# Reading a nanobody interface with a phage-related protein

The target was a phage-related protein from bacteria, possibly a single domain of it. The binding site lay mostly on helices, with help from a strand and nearby loops, and it mixed hydrophobic side chains with charged ones. The binder was a nanobody of 125 residues.

Target sequence: MGKYIVLYYRDYKGKSEVLNFILKANEPCQAKIFNQIDHLKEYGLSGHNPSLRKLSGTPLWEARILGKDNIRLFCATIDSKVVIFHVFFKKRQKTPSQEISIALIRYKDLVDR

Starting nanobody: QVQLQESGGGLVQPGGSLRLSCAASGFRVEYKGVGWFRQAPGKEREFVAASISLIDRTNYADSVKGRFTISTDNAKNTVYLQMNSLNSGDTAVYYCAARRPTKDVIMYPSDVKYWGQGTQVTVSS

This is the structural model for those sequences.
Amino acid sequence: MGKYIVLYYRDYKGKSEVLNFILKANEPCQAKIFNQIDHLKEYGLSGHNPSLRKLSGTPLWEARILGKDNIRLFCATIDSKVVIFHVFFKKRQKTPSQEISIALIRYKDLVDR
Amino acid sequence: QVQLQESGGGLVQPGGSLRLSCAASGFRVEYKGVGWFRQAPGKEREFVAASISLIDRTNYADSVKGRFTISTDNAKNTVYLQMNSLNSGDTAVYYCAARRPTKDVIMYPSDVKYWGQGTQVTVSS
């Protein structure tokens, strides 16, 4: 049993695009995502974890799920809980600013409630 | 190694109650579709109940709705089936089942990736 609660962002209608992504992913991708989520449940967001990095100028952390599909999570801690705001397939080079914007919009939506 | 171990079966009078447990190892029930099936002698294995914790959804066979409740305890990695108002039609071997999670809580036997060994429930007068 981990020390941290991990939540999936839900919009005002209770829908979670993060969960939709995970449920549509193939089984190997799901397993890798759940392994990272289990790590977040155990250790939270920390700069000591090499799979995590803080995104400068934002409240967000990026979690890397390396492998053939190269999946990323954008997360933040709110009220002592880790919230996953976005999940996507990273192309070979840069994280598109569009993906960061999606996560930031969702983050602001949640904290402004 | 993935294993599902049922317990809690037994002999019960009509109108009685039983609670079945299914302890899982080798995977997190939190991340799977889990459920119960049953098989009476000479019949096909039939769906009883299913749960997907990720989306907080459950589904029940019409014959057990309102009488049976599926639940999970993620900390104990265990699936439960609370069976109330039992009748002779509920006599069967009950099997715990697990599959990959999907949005669809409908579970067919062909969808099941892992089966338990089964536990006998007998309802007799």

Residues are numbered sequentially along each chain, with no antibody numbering scheme. Every structure and every effect reported here was computed rather than measured.

At the start, all three of the nanobody's binding loops met the target. In CDR1, Glu30 paired with the target's Lys41, Tyr31 lay against Phe34 and Asp38, and Lys32 paired with Glu27. In CDR2, Leu54 sat among the target's Tyr8, Leu19 and Phe34. CDR3 covered the target's Asn20, Leu23, Ala25, Glu27 and Gln30.

Each step made one change to the nanobody and was compared with the current lead, meaning the best design up to that point.

## CDR1 and the target's Asp38

Step 1 changed Arg28 to Gly, and predicted affinity for the target fell sharply. The arginine had only grazed the target's Asp38, yet without it the nanobody could not be placed with confidence. So faint a contact hardly explained the loss. Removing a positive charge near an aspartate may have mattered, as may the flexibility that glycine gives a loop.

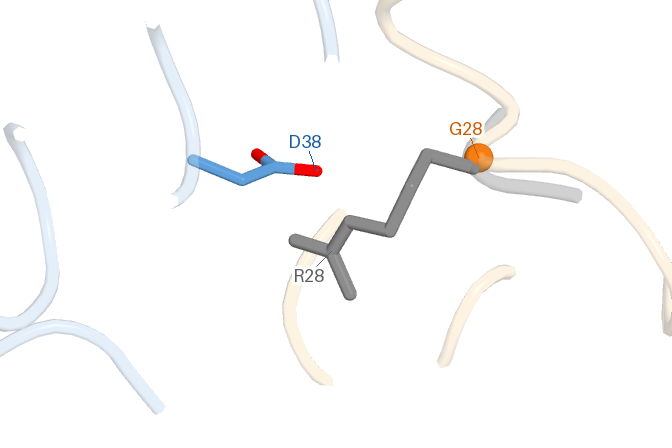
Arg28 to Gly near the target's Asp38, with the old side chain in gray, the new one in orange and target residues in blue. Dashes in these pictures mark polar contacts in a single prediction; the description keeps to bonds found in a majority of the models.

In step 2, Tyr31 to Arg was predicted to bind far more weakly than the current lead. The tyrosine had rested against the target's Phe34 and Asp38 while hydrogen bonding to Asp38 and Lys41. Arginine could in principle pair with the aspartate, but it lacks the aromatic ring and might be repelled by the lysine. No reliable binding arrangement emerged to test that reading.

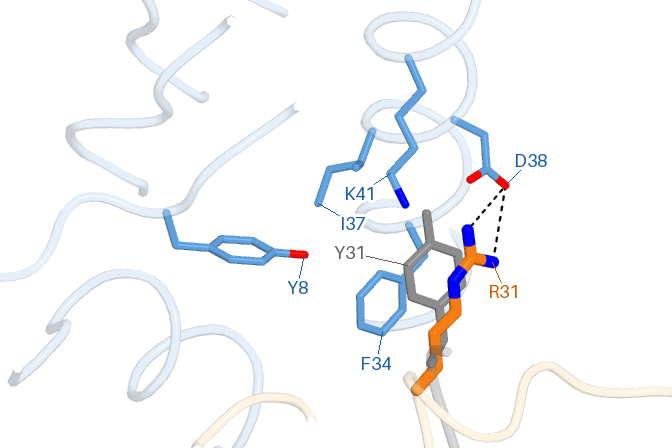
Tyr31 to Arg, with the target's Tyr8, Phe34, Ile37, Asp38 and Lys41.

Step 3 tried Arg28 to Lys, and modelled binding improved. Where arginine had brushed the target's Asp38, lysine settled against it and formed a salt bridge. Both residues are positive, so the gain probably came from how well the slimmer lysine placed its charge. This design became the current lead.

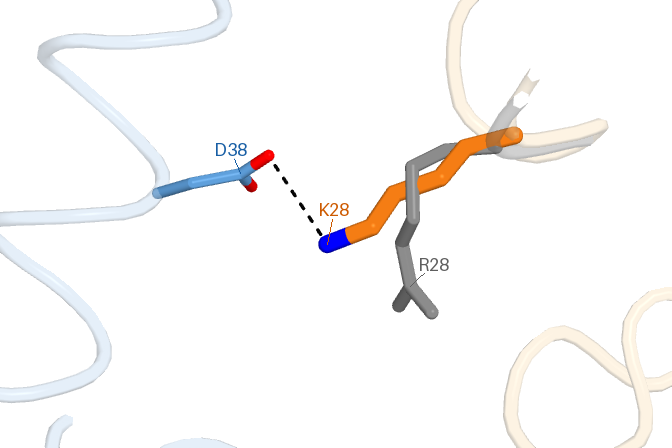
Arg28 to Lys beside the target's Asp38.

## CDR3 beside the target's Leu23 and Gln30

With Pro101 to Glu on the binder in step 4, predicted binding went down. The proline had nestled against the target's Leu23, Gln30 and Phe34, whereas glutamate only skimmed Glu27 and Gln30. Other contacts shifted too. The binder's Arg100 lost its hydrogen bond to the Ala25 backbone, and its Lys103 let go of Asn20 and Leu23.

New contacts from the binder's Ile55, Arg100 and Thr102 did not compensate. A compact nonpolar ring seemed to suit this partly hydrophobic spot better than a flexible acid.

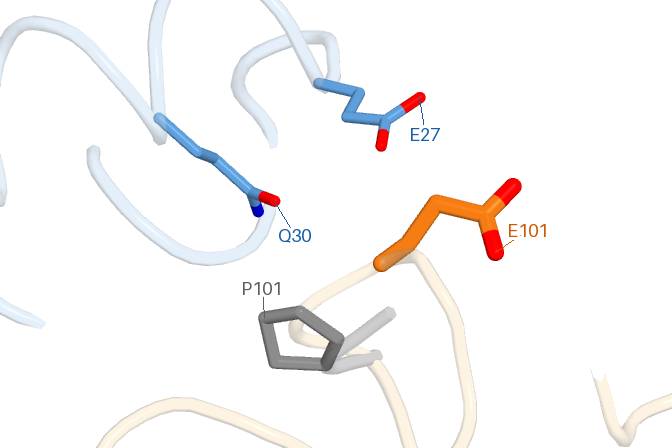
Pro101 to Glu near the target's Glu27 and Gln30, with the old binder laid onto the new pose.

Step 5 changed the neighboring Thr102 to Ile, and computed engagement of the target stayed comparable to the current lead. Either side chain made only glancing contact with the target's Leu23, so the more hydrophobic one apparently had little to bury. The binder's Ile55 also came to rest on Leu23, without a clear benefit. Threonine stayed.

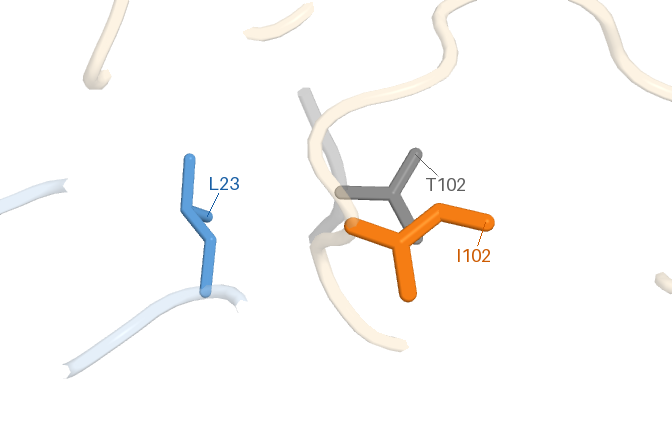
Thr102 to Ile next to the target's Leu23.

## Along CDR1

After Lys28 to Met in step 6, expected affinity was greatly reduced. Methionine is about as long as lysine but uncharged, and it kept no lasting contact with the target. Both the salt bridge and the close fit against the target's Asp38 disappeared, suggesting that length was of little use here without charge.

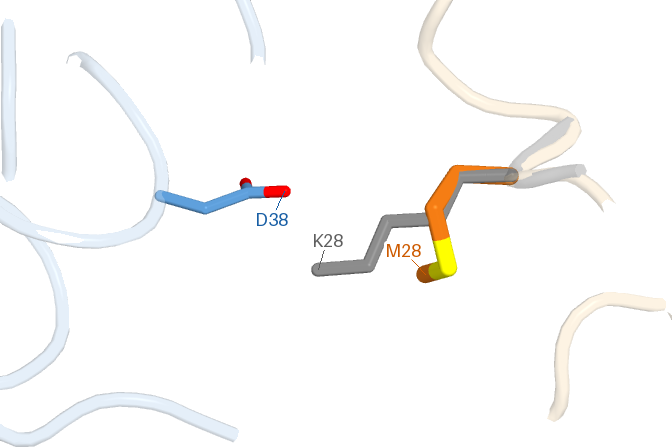
Lys28 to Met near the target's Asp38.

Step 7, Lys28 to His, came out weaker than the current lead in the prediction. Histidine offered the target's Asp38 a hydrogen bond in place of the salt bridge. Shorter and usually neutral, it looked like a partial substitute, costing less than methionine had. Lysine was retained.

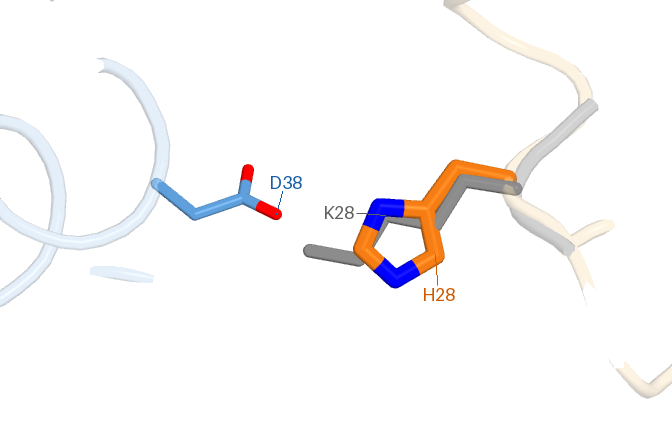
Lys28 to His beside the target's Asp38.

Step 8 tested Tyr31 to Trp, and modelled binding worsened. The larger ring still lay against the target's Phe34 and Asp38 and also reached Ile37 and Lys41, while the binder's Leu54 picked up Leu23. Tryptophan kept a hydrogen bond to Asp38 but lost the one to Lys41, and the binder's Glu30 ended up near the like-charged Asp38. The extra surface apparently could not make up for the poorer polar fit.

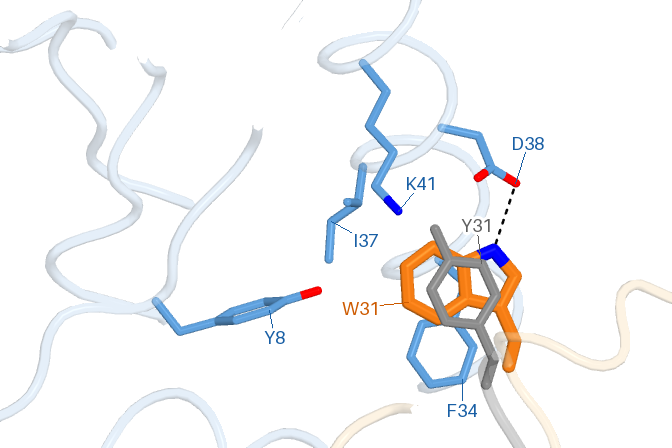
Tyr31 to Trp among the target's Tyr8, Phe34, Ile37, Asp38 and Lys41.

Step 9 put Gly33 to Val on the binder, and predicted binding went up. Neither residue held a contact with the target. The gains appeared elsewhere, as the binder's Ile55 met Leu23 and its Arg100 leaned against Glu27.

Both contacts had also appeared in step 4, so they were no guarantee of improvement. Valine may have steadied the loops by restricting the backbone or filling space within the nanobody, though that is an inference. This design, carrying Lys28 and Val33, became the current lead.

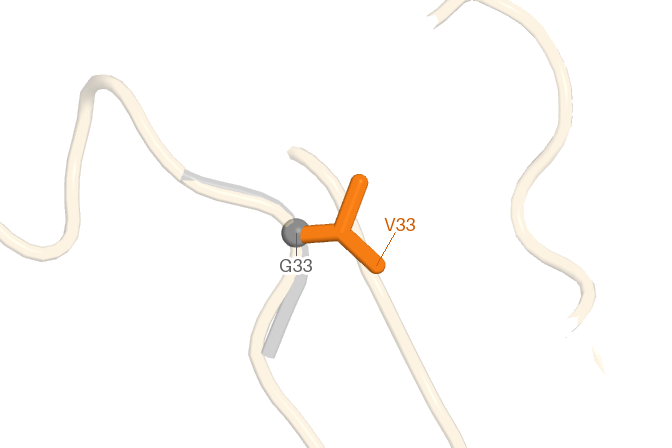
Gly33 to Val, with no target residue close enough to be drawn.

In step 10, the computed effect of Lys32 to His was about neutral. The lysine had formed a salt bridge with the target's Glu27 at the start, but in the current lead it only brushed that residue, so there was probably little to lose. Histidine made no persistent contact, and the binder's Arg100 gained a hydrogen bond to Gln30. The change was not kept.

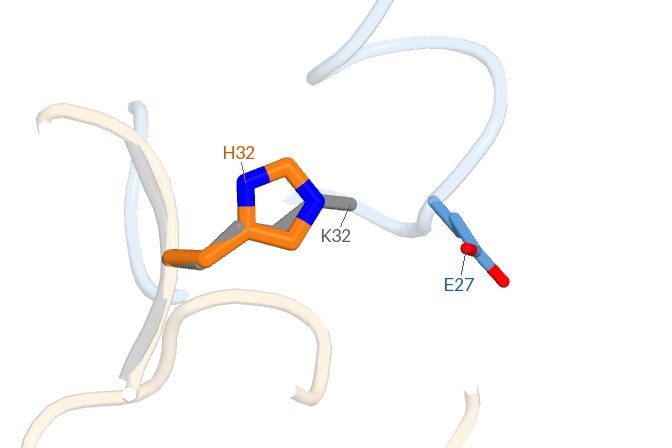
Lys32 to His near the target's Glu27.

## Around the target's Phe34 and out to the rim

Step 11 changed Pro101 to Ser in CDR3, and predicted affinity was reduced. Serine preserved the backbone hydrogen bond that this position now made with the target's Gln30, but it gave up the snug fit against Leu23, Gln30 and Phe34. As with glutamate, the result pointed to the proline ring, for its nonpolar surface and perhaps its rigidity.

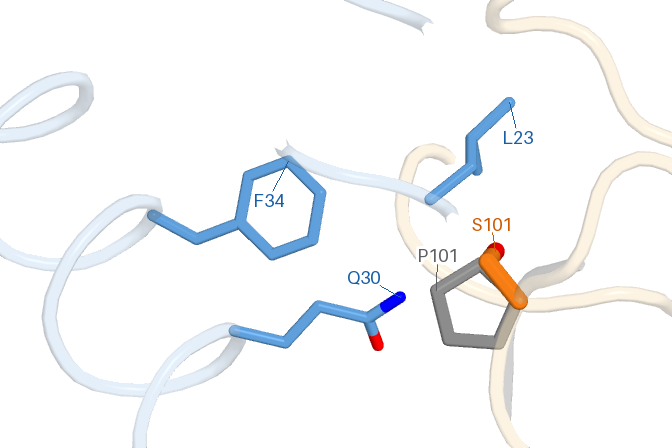
Pro101 to Ser, with the target's Leu23, Gln30 and Phe34.

In step 12, Tyr31 to Ser was expected to bind much more weakly than the current lead, and the position of the nanobody on the target became uncertain. Serine has a hydroxyl too, but it sits close to the backbone. It presumably could not cover the target's Phe34 or reach Asp38 and Lys41 as the tyrosine had.

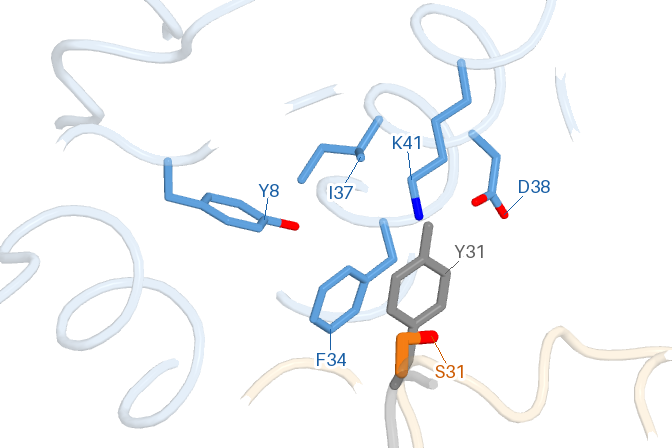
Tyr31 to Ser, with the target's Tyr8, Phe34, Ile37, Asp38 and Lys41.

Step 13 tried Asp104 to Arg in CDR3, and modelled binding held about level. Neither side chain stayed in touch with the target, which likely explained why even reversing the charge mattered so little. The current lead kept its aspartate.

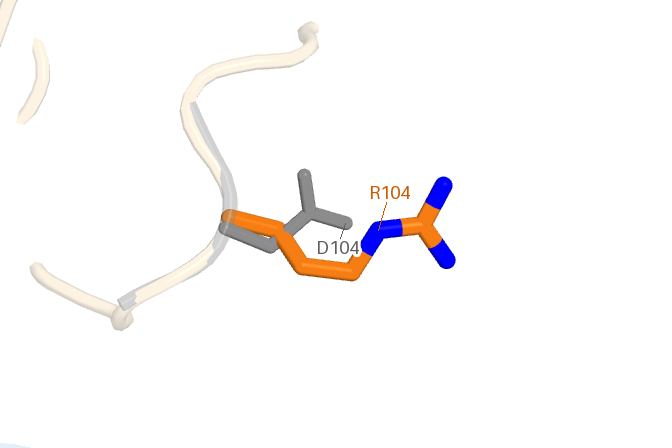
Asp104 to Arg, with no target residue near enough to show.

With Asp56 to Glu on the binder in step 14, predicted binding was essentially flat. This CDR2 position had no regular partner on the target, and lengthening the acid by one carbon did not find it one. The change was dropped.

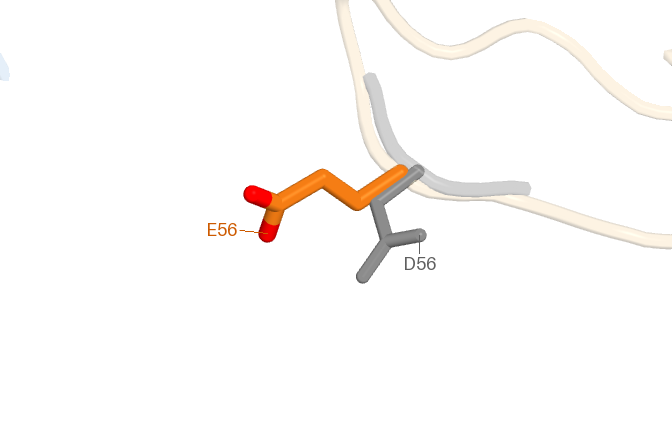
Asp56 to Glu, with no target residue within drawing distance.

## The hydrophobic patch and the target's Lys41

Step 15 changed Leu54 to Val in CDR2, and computed engagement fell far below that of the current lead. Leucine had spanned the target's Tyr8, Leu19 and Phe34, but the shorter valine reached only Tyr8. The binder's Pro101 also lost Phe34.

A restored salt bridge from the binder's Lys32 to Glu27, and a new contact from its Arg100 to Asn26, did not rescue the design. This patch seemed to need reach as well as hydrophobic character.

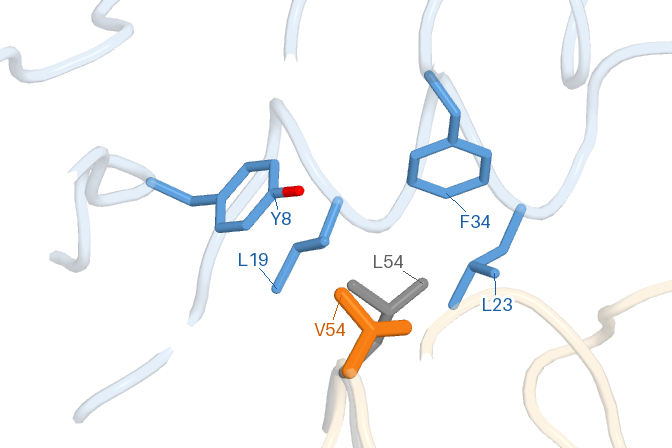
Leu54 to Val, with the target's Tyr8, Leu19, Leu23 and Phe34.

After Glu30 to Pro in step 16, expected affinity dropped steeply. The glutamate's salt bridge with the target's Lys41 vanished, and proline made no stable contact in its place. Proline may also have strained CDR1, and this one change could not separate the two effects. The binder's Lys32 again paired with Glu27, which again was not enough.

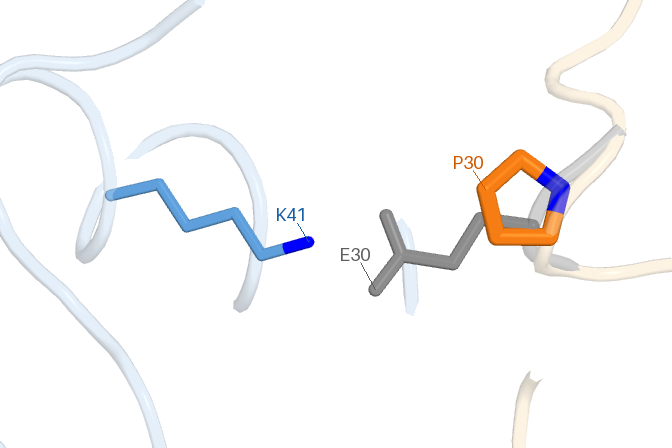
Glu30 to Pro near the target's Lys41.

Step 17, Tyr31 to Lys, was far weaker than the current lead in the prediction. The new lysine touched the target's Phe34 and formed a salt bridge with Asp38, but it also sat close to the positive Lys41. Meanwhile the binder's Lys28 lost its hold on Asp38, and its Pro101 lost Phe34. The new salt bridge thus appeared to displace an existing one while adding repulsion.

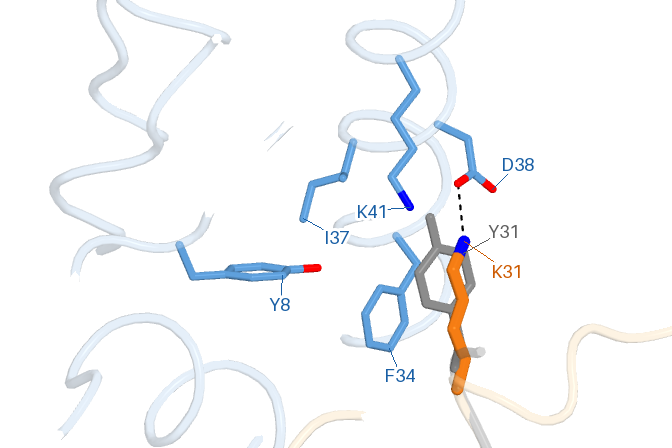
Tyr31 to Lys among the target's Tyr8, Phe34, Ile37, Asp38 and Lys41.

Step 18 tested Tyr31 to Thr, and modelled binding worsened greatly. Threonine still met the target's Phe34, but the contacts with Asp38 and Lys41 were gone, and the binder's Pro101 again came away from Phe34. Of the residues tried here, only tyrosine combined a broad ring with hydrogen bonds to both charged partners, which probably explained its advantage.

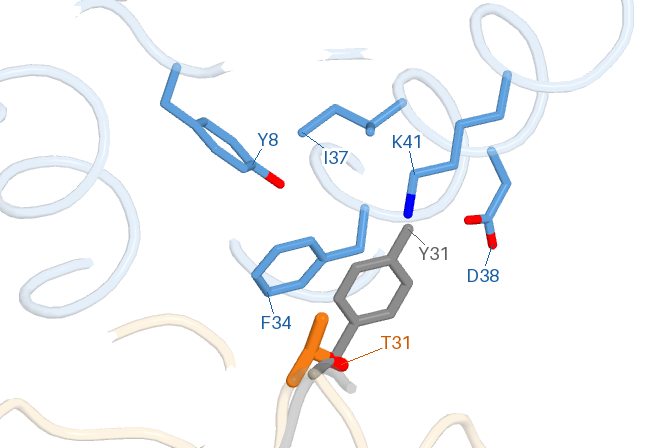
Tyr31 to Thr, with the target's Tyr8, Phe34, Ile37, Asp38 and Lys41.

## The whole interface

The best design overall was the one from step 9, carrying Arg28 to Lys and Gly33 to Val. It was predicted to bind far better than the starting nanobody, and its interface was modelled with confidence.

Final nanobody: QVQLQESGGGLVQPGGSLRLSCAASGFKVEYKVVGWFRQAPGKEREFVAASISLIDRTNYADSVKGRFTISTDNAKNTVYLQMNSLNSGDTAVYYCAARRPTKDVIMYPSDVKYWGQGTQVTVSS

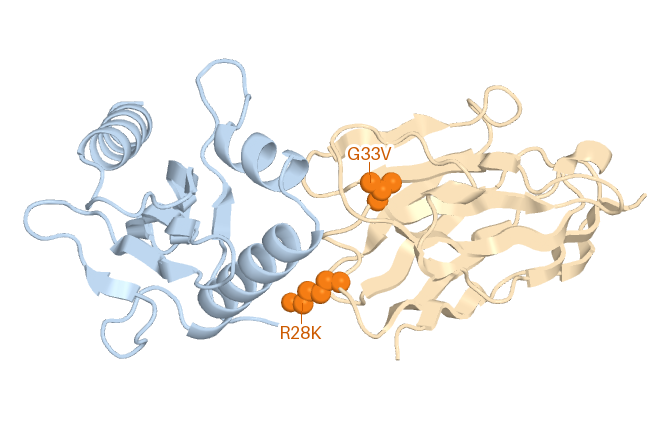
The final complex, with the target in pale blue, the binder in pale orange and the side chains that differ from the start as orange spheres.

The predictions favored a well-filled hydrophobic center around the target's Phe34. On the binder, that meant tyrosine at 31, a leucine at 54 long enough to span Tyr8, Leu19 and Phe34, and proline at 101 against Leu23, Gln30 and Phe34. Beside this center they favored matched charges, with the binder's Lys28 on Asp38 and its Glu30 on Lys41. Valine was preferred to glycine at binder position 33, apparently as indirect support.

The binder's Ile55, Arg100, Lys103 and Lys113 completed the interface but were never varied, so their importance remained untested. Binder positions 32, 56, 102 and 104 each tolerated the one substitution tried.

For this target, the predictions argued against an uncharged residue at binder position 28, proline at 30, a shorter side chain at 54 and a polar replacement at 101. They also disfavored small or positive residues at 31, where even the aromatic tryptophan fell short of tyrosine.